The binder in this study covers a patch of a bacterial BrnT family toxin made up of the target's N-terminal stretch, a helix bearing aromatic side chains, and nearby loops. It is an 85-residue minibinder that meets this surface mainly with its first helix and second strand.

Target sequence: MDDIILAECIGFEWDDGNRIKNRIKHEVLHWECEQVFFNSPILIQQDVKHSQCETRYYILGQTDAGRKLFIVFTIRNQLVRVISARDMSKKERYAYEKA

Starting binder: MEIEAPTIDEPLSPFGYLRFAYNVVKDWRRARGMLNSDLIESLSMELTPTRARIRFVMASGNEYIVDLELEDRRIRVAILYVYLR

This is the structural model for those sequences.
Amino acid sequence: MDDIILAECIGFEWDDGNRIKNRIKHEVLHWECEQVFFNSPILIQQDVKHSQCETRYYILGQTDAGRKLFIVFTIRNQLVRVISARDMSKKERYAYEKA
Amino acid sequence: MEIEAPTIDEPLSPFGYLRFAYNVVKDWRRARGMLNSDLIESLSMELTPTRARIRFVMASGNEYIVDLELEDRRIRVAILYVYLR
């Protein structure tokens, strides 16, 4: 399945702020986030409410170990920039598993 | 170490090349019982219309490079290079 939103991306952009914040707050490592983007199935939607200045998206997916994550990201210069990452809520897991 | 990997005959996007390369590395590591022992620290891709090079640097210092030869967005040849510390 070709993902139109991610199609032209060539990698990920991390800075220490995002890496440390997600690790401390939700115990999500940056490579766990990257795995989500590579493991099927994925669900991606634009976050219209928070896309006024820079388009934001969220993705539902799973790591290599099967950990189900909700990730908010943007795309800048063909690079995925993770804004936040956490485990899926019950509602999000239900939506992910039906797709 | 240099390994020719199986390819898929379909046109891909730039992210599709990245995903393909990720799975090449993952499959090689799984076959050798290494999947759960070494985490990706960084990943990068250099891309032209005819070639892609994807580099994985692991927390251990191990390195994997996947070189792709491309024609009309299709992977014609895929080579995995493995550098273990």

Every structure and outcome here is computed, and none comes from a binding measurement. Each trial makes one edit to the reference, the best design so far, and is compared with it.

## Trial 1: Position 22

With Y to P at position 22, in the binder's first helix, the design is predicted to bind far worse. The tyrosine lies against target F38 and hydrogen bonds to target D64. The variant has no reliable pose, so its contacts cannot be read, but proline removes both ring and hydroxyl and probably disturbs the helix.

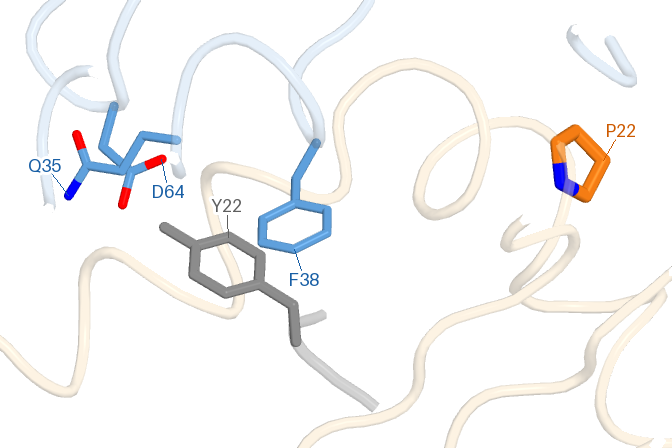
Y to P at position 22, overlaid on the reference pose near target Q35, F38 and D64, with the old side chain gray, the new one orange and target residues blue. Throughout, dashed lines are the polar contacts of just the one model drawn; the text counts only contacts that most of the models share.

## Trial 2: Position 40

The modelled interface improves with I to T at position 40, in the second strand. Both residues only graze target H30, W31 and E34, so the contacts do not explain the gain. Threonine suits a strand and is more polar, which may help at a partly exposed edge. The edit joins the reference.

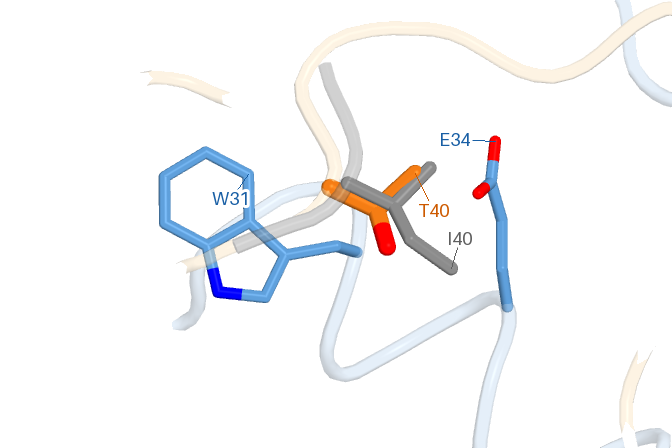
I to T at position 40, near target W31 and E34.

## Trial 3: Position 45

M to W at position 45, on the same strand, is predicted to bind worse. Tryptophan keeps methionine's contact with target I10 and adds a hydrogen bond to its backbone. Binder L18 also reaches I10, but binder L43 loses target F38. The rigid ring may unsettle neighbouring packing, and methionine stays.

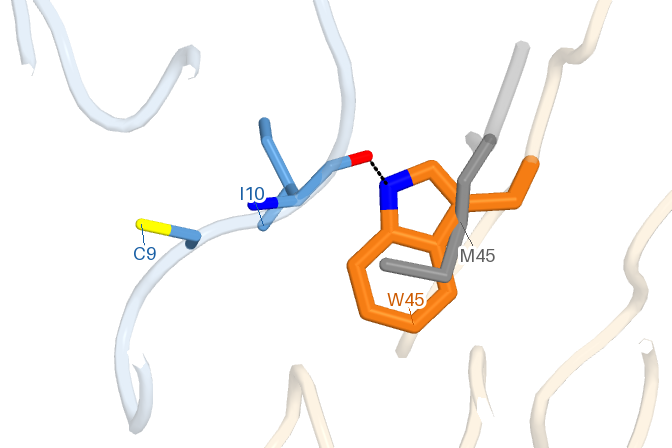
M to W at position 45, beside target C9 and I10.

## Trial 4: Position 23

Changing N to H at position 23 gives a design predicted to bind better. Asparagine at this helix position makes no lasting contact with the target, whereas histidine hydrogen bonds to the backbone of target F38. Its slightly longer reach plausibly closes the gap. H23 is carried forward alongside T40.

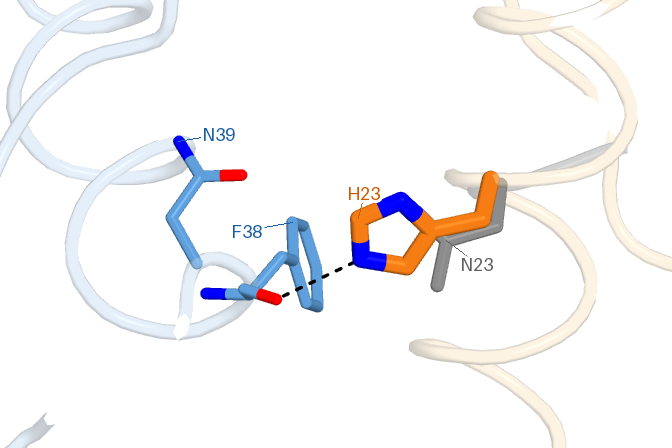
N to H at position 23, near target F38 and N39.

## Trial 5: Position 15

The modelled interface deteriorates after F to Y at position 15, in the first helix. Phenylalanine nestles among target L6, A7, C9, F12, F37 and F38. Tyrosine gains a hydrogen bond to the F37 backbone but loses packing against C9, F12 and F37, and binder R19 loses its salt bridge to target D2. This nonpolar pocket seems to fit the unsubstituted ring best, so phenylalanine remains.

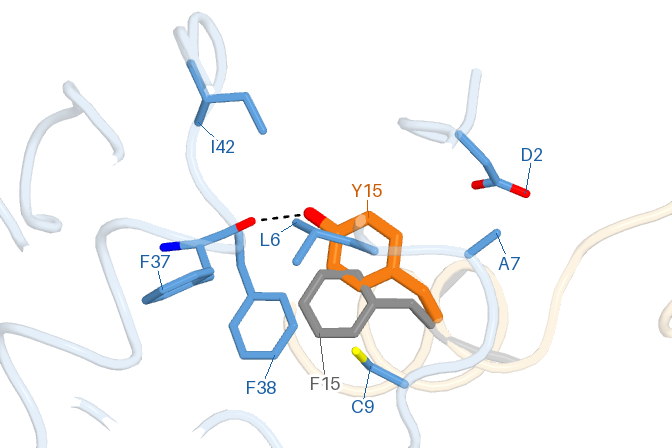
F to Y at position 15, among target L6, A7, C9, F37 and F38.

## Trial 6: Position 18

L to S at position 18 is predicted to bind much worse. Serine still touches target F38 from the helix, as leucine does, but binder L43 loses target F12. A small polar residue probably leaves a gap in the hydrophobic cluster where the binder's helix and strand meet the target. Leucine is retained.

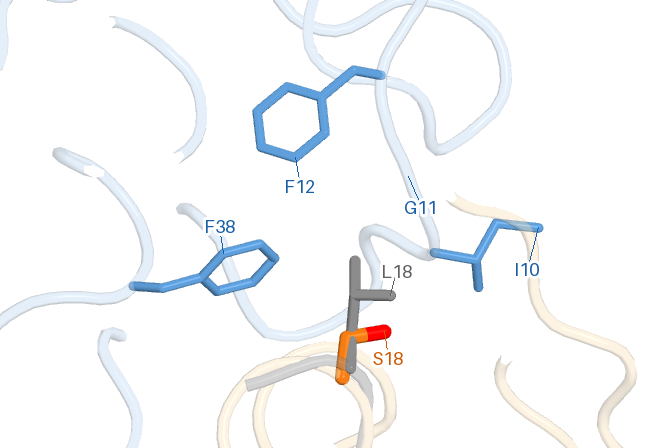
L to S at position 18, near target I10, F12 and F38.

## Trial 7: Position 14

P to W at position 14, near the start of the helix, leaves the modelled interface about as good as before. Proline rests against target E8. Tryptophan keeps that contact, reaches target I10 and adds a backbone hydrogen bond to target A7. Meanwhile, binder S13 loses its bond to A7 and binder Y22 slips off target Q35. Gains and losses appear to cancel, and the edit is not kept.

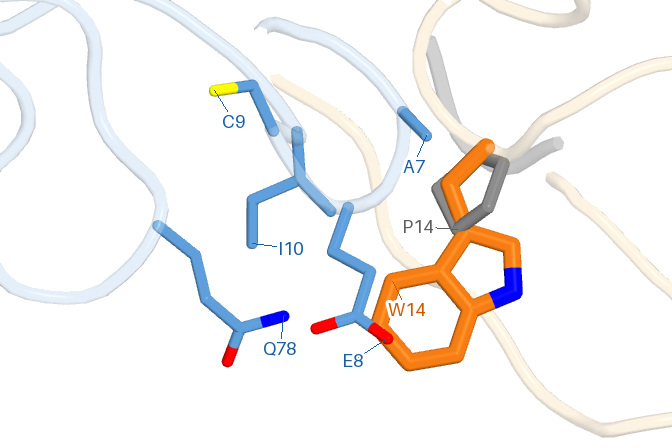
P to W at position 14, beside target A7, E8 and I10.

## Trial 8: Position 14

With P to K at position 14, predicted binding is essentially unchanged. Lysine makes the same contacts as tryptophan, plus a salt bridge to target E8. The same losses recur, and binder F15 also loses its packing against target A7. Either replacement frees a backbone NH that proline lacks, yet neither yields a net gain, so proline stays.

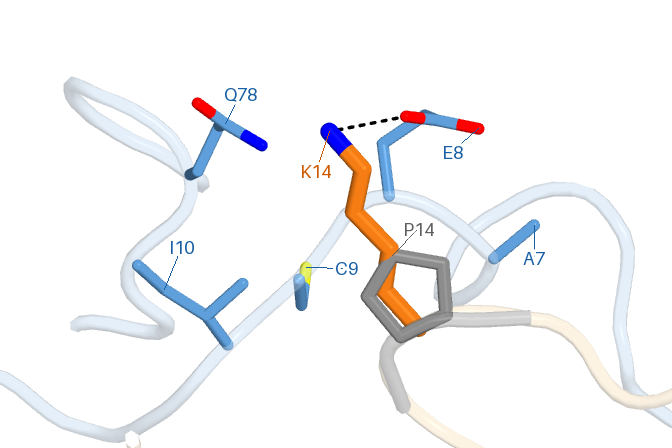
P to K at position 14, beside target A7, E8 and I10.

## Trial 9: Position 19

Reversing a charge in the helix, R to D at position 19, makes the modelled interface deteriorate. Arginine forms a salt bridge with target D2, hydrogen bonds to the target F37 backbone and leans on target F38. Aspartate keeps only the F38 contact, and binder F15 loses F37. Binder L18 and H23 add some packing, apparently too little to replace a long cationic side chain facing an acidic residue. Arginine remains.

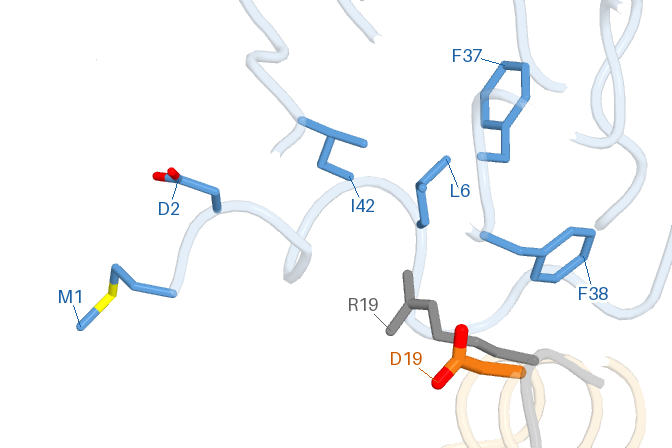
R to D at position 19, near target D2, F37 and F38.

## Trial 10: Position 41

E to Q at position 41 is predicted to bind about as well as the reference. The backbone of this strand glutamate hydrogen bonds to target H30, which glutamine merely brushes. Neither that bond nor the charge seems decisive, and the reference is unchanged.

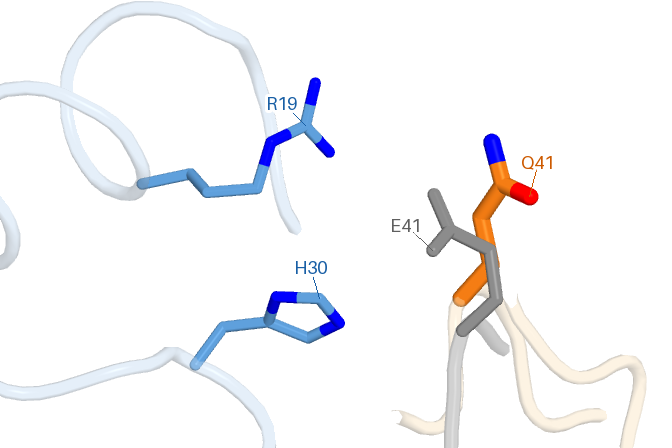
E to Q at position 41, near the target's R19 and H30.

## Trial 11: Position 15

F to L at position 15 makes the modelled interface deteriorate sharply. Of the pocket's packing contacts, leucine retains only target L6. The backbone hydrogen bond to target C9 survives, but the one to target A7 goes, and binder S13 and P14 lose contacts too. New contacts from binder P14 and Y22 do not compensate. Together with the tyrosine result, this suggests that the pocket needs phenylalanine's shape as well as its hydrophobicity, and F15 stays.

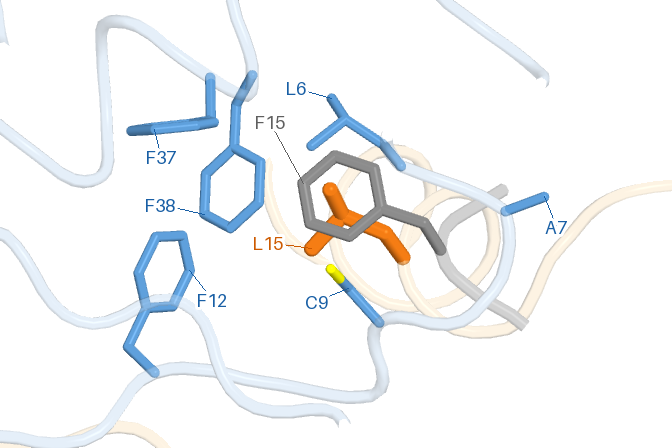
F to L at position 15, among target L6, A7, C9, F12, F37 and F38.

## Trial 12: Position 22

The design with Y to Q at position 22 is predicted to bind far worse. Glutamine still meets target F38 but loses tyrosine's contact with target Q35 and its hydrogen bond to target D64. Binder K26 also stops packing against D64. Like proline, glutamine lacks the ring and outlying hydroxyl that seem needed to span F38 and D64, so tyrosine remains.

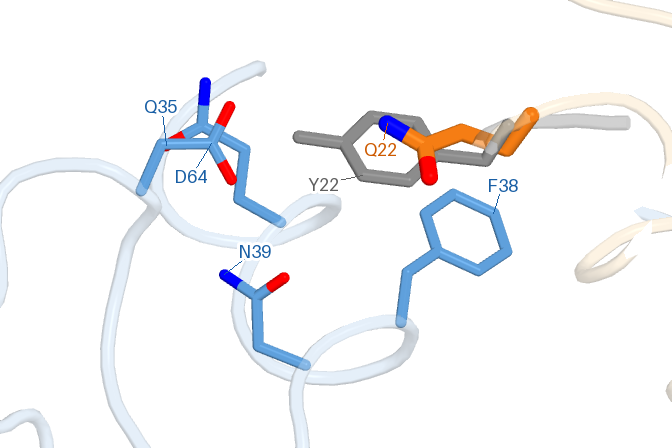
Y to Q at position 22, near target Q35, F38 and D64.

## Trial 13: Position 35

Little changes in the modelled interface with L to I at position 35. This loop leucine only skims target D64, and isoleucine makes no persistent contact. There seems to be little to lose here, and the edit is set aside.

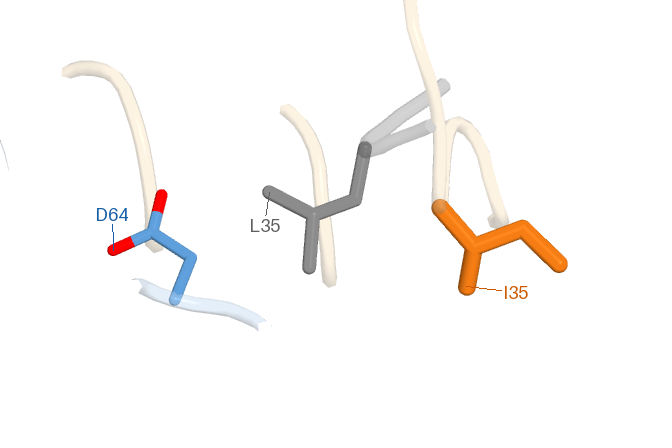
L to I at position 35, near target D64.

## Trial 14: Position 39

L to H at position 39, in the second strand, is predicted to bind better. Both side chains lie against target W31, while binder Y22 shifts its packing from target Q35 to D64. Histidine's flat, polar ring may suit the tryptophan better, though the contacts alone do not settle the cause. H39 joins T40 and H23 in the reference.

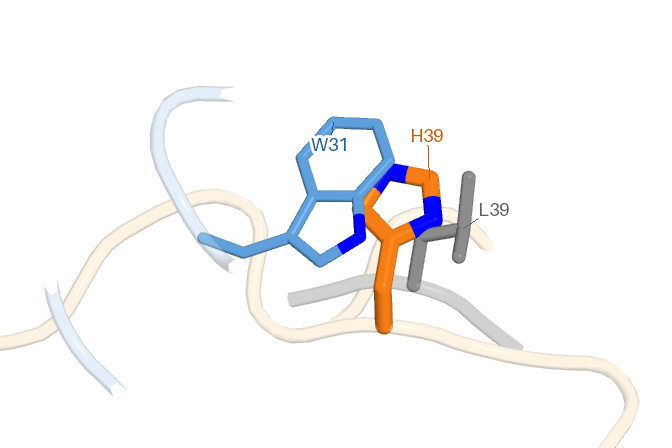
L to H at position 39, beside target W31.

## Trial 15: Position 41

The modelled interface holds steady with E to D at position 41. The shorter acid preserves the backbone hydrogen bond to target H30. As with glutamine, the side chain's identity appears to matter little, and glutamate stays.

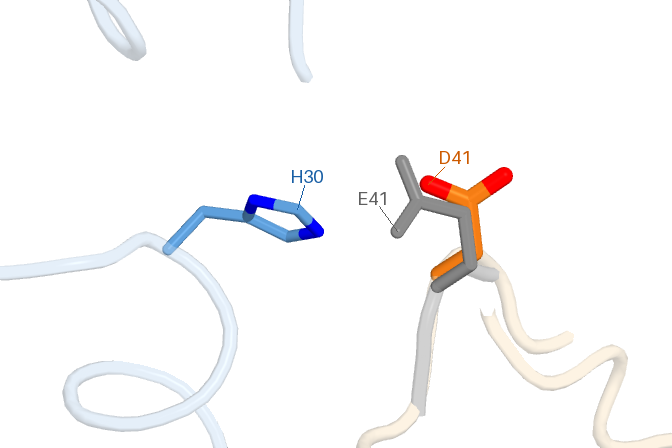
E to D at position 41, near target H30.

## Trial 16: Position 10

E to D at position 10, in a loop before the helix, is predicted to bind about equally well. A glancing contact with target M1 disappears, as do binder S13's hydrogen bonds and packing with target D2. These contacts seem to contribute little, and the edit is not adopted.

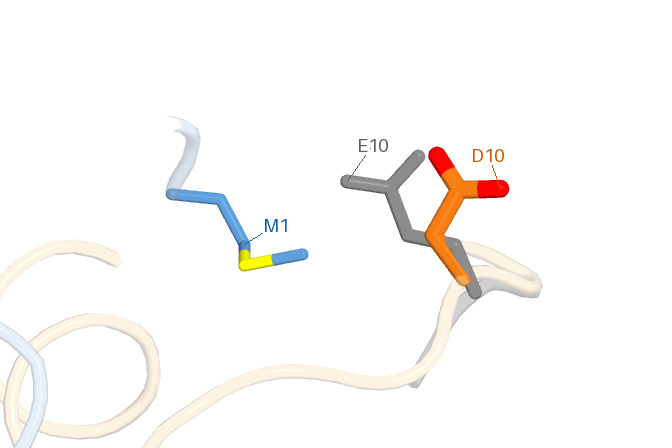
E to D at position 10, near target M1.

## What the target wants

The best design combines N to H at position 23, L to H at position 39 and I to T at position 40. It is predicted to bind far better than the starting binder, with a confidently modelled interface.

Final binder: MEIEAPTIDEPLSPFGYLRFAYHVVKDWRRARGMLNSDHTESLSMELTPTRARIRFVMASGNEYIVDLELEDRRIRVAILYVYLR

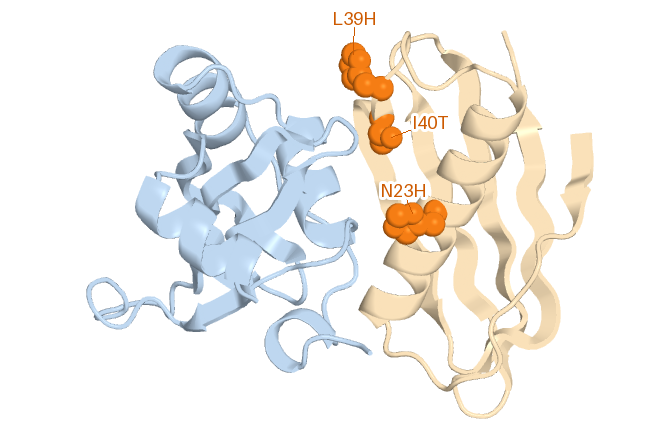
The final complex, with the target pale blue, the binder pale orange and side chains that differ from the start as orange spheres.

The predictions favor a hydrophobic centre around target F37 and F38. On the binder, that means phenylalanine at 15 filling the pocket, leucine at 18 beside it, and tyrosine at 22 linking target F38 to D64. Methionine at 45 is preferred to tryptophan against target I10. Binder L43 and K26 also make contacts, but neither is tested.

Around that centre, the models favor arginine at 19 facing target D2, histidine at 23 reaching the target F38 backbone, histidine at 39 against target W31, and threonine at 40. Binder positions 10, 14, 35 and 41 tolerate the replacements tried without benefiting from them.

The changes to avoid, by these predictions, are shrinking the side chains at 15, 18 or 22, adding a hydroxyl at 15 or bulk at 45, and placing an acid at 19. An extra hydrogen bond is unlikely to help if it costs packing in the centre.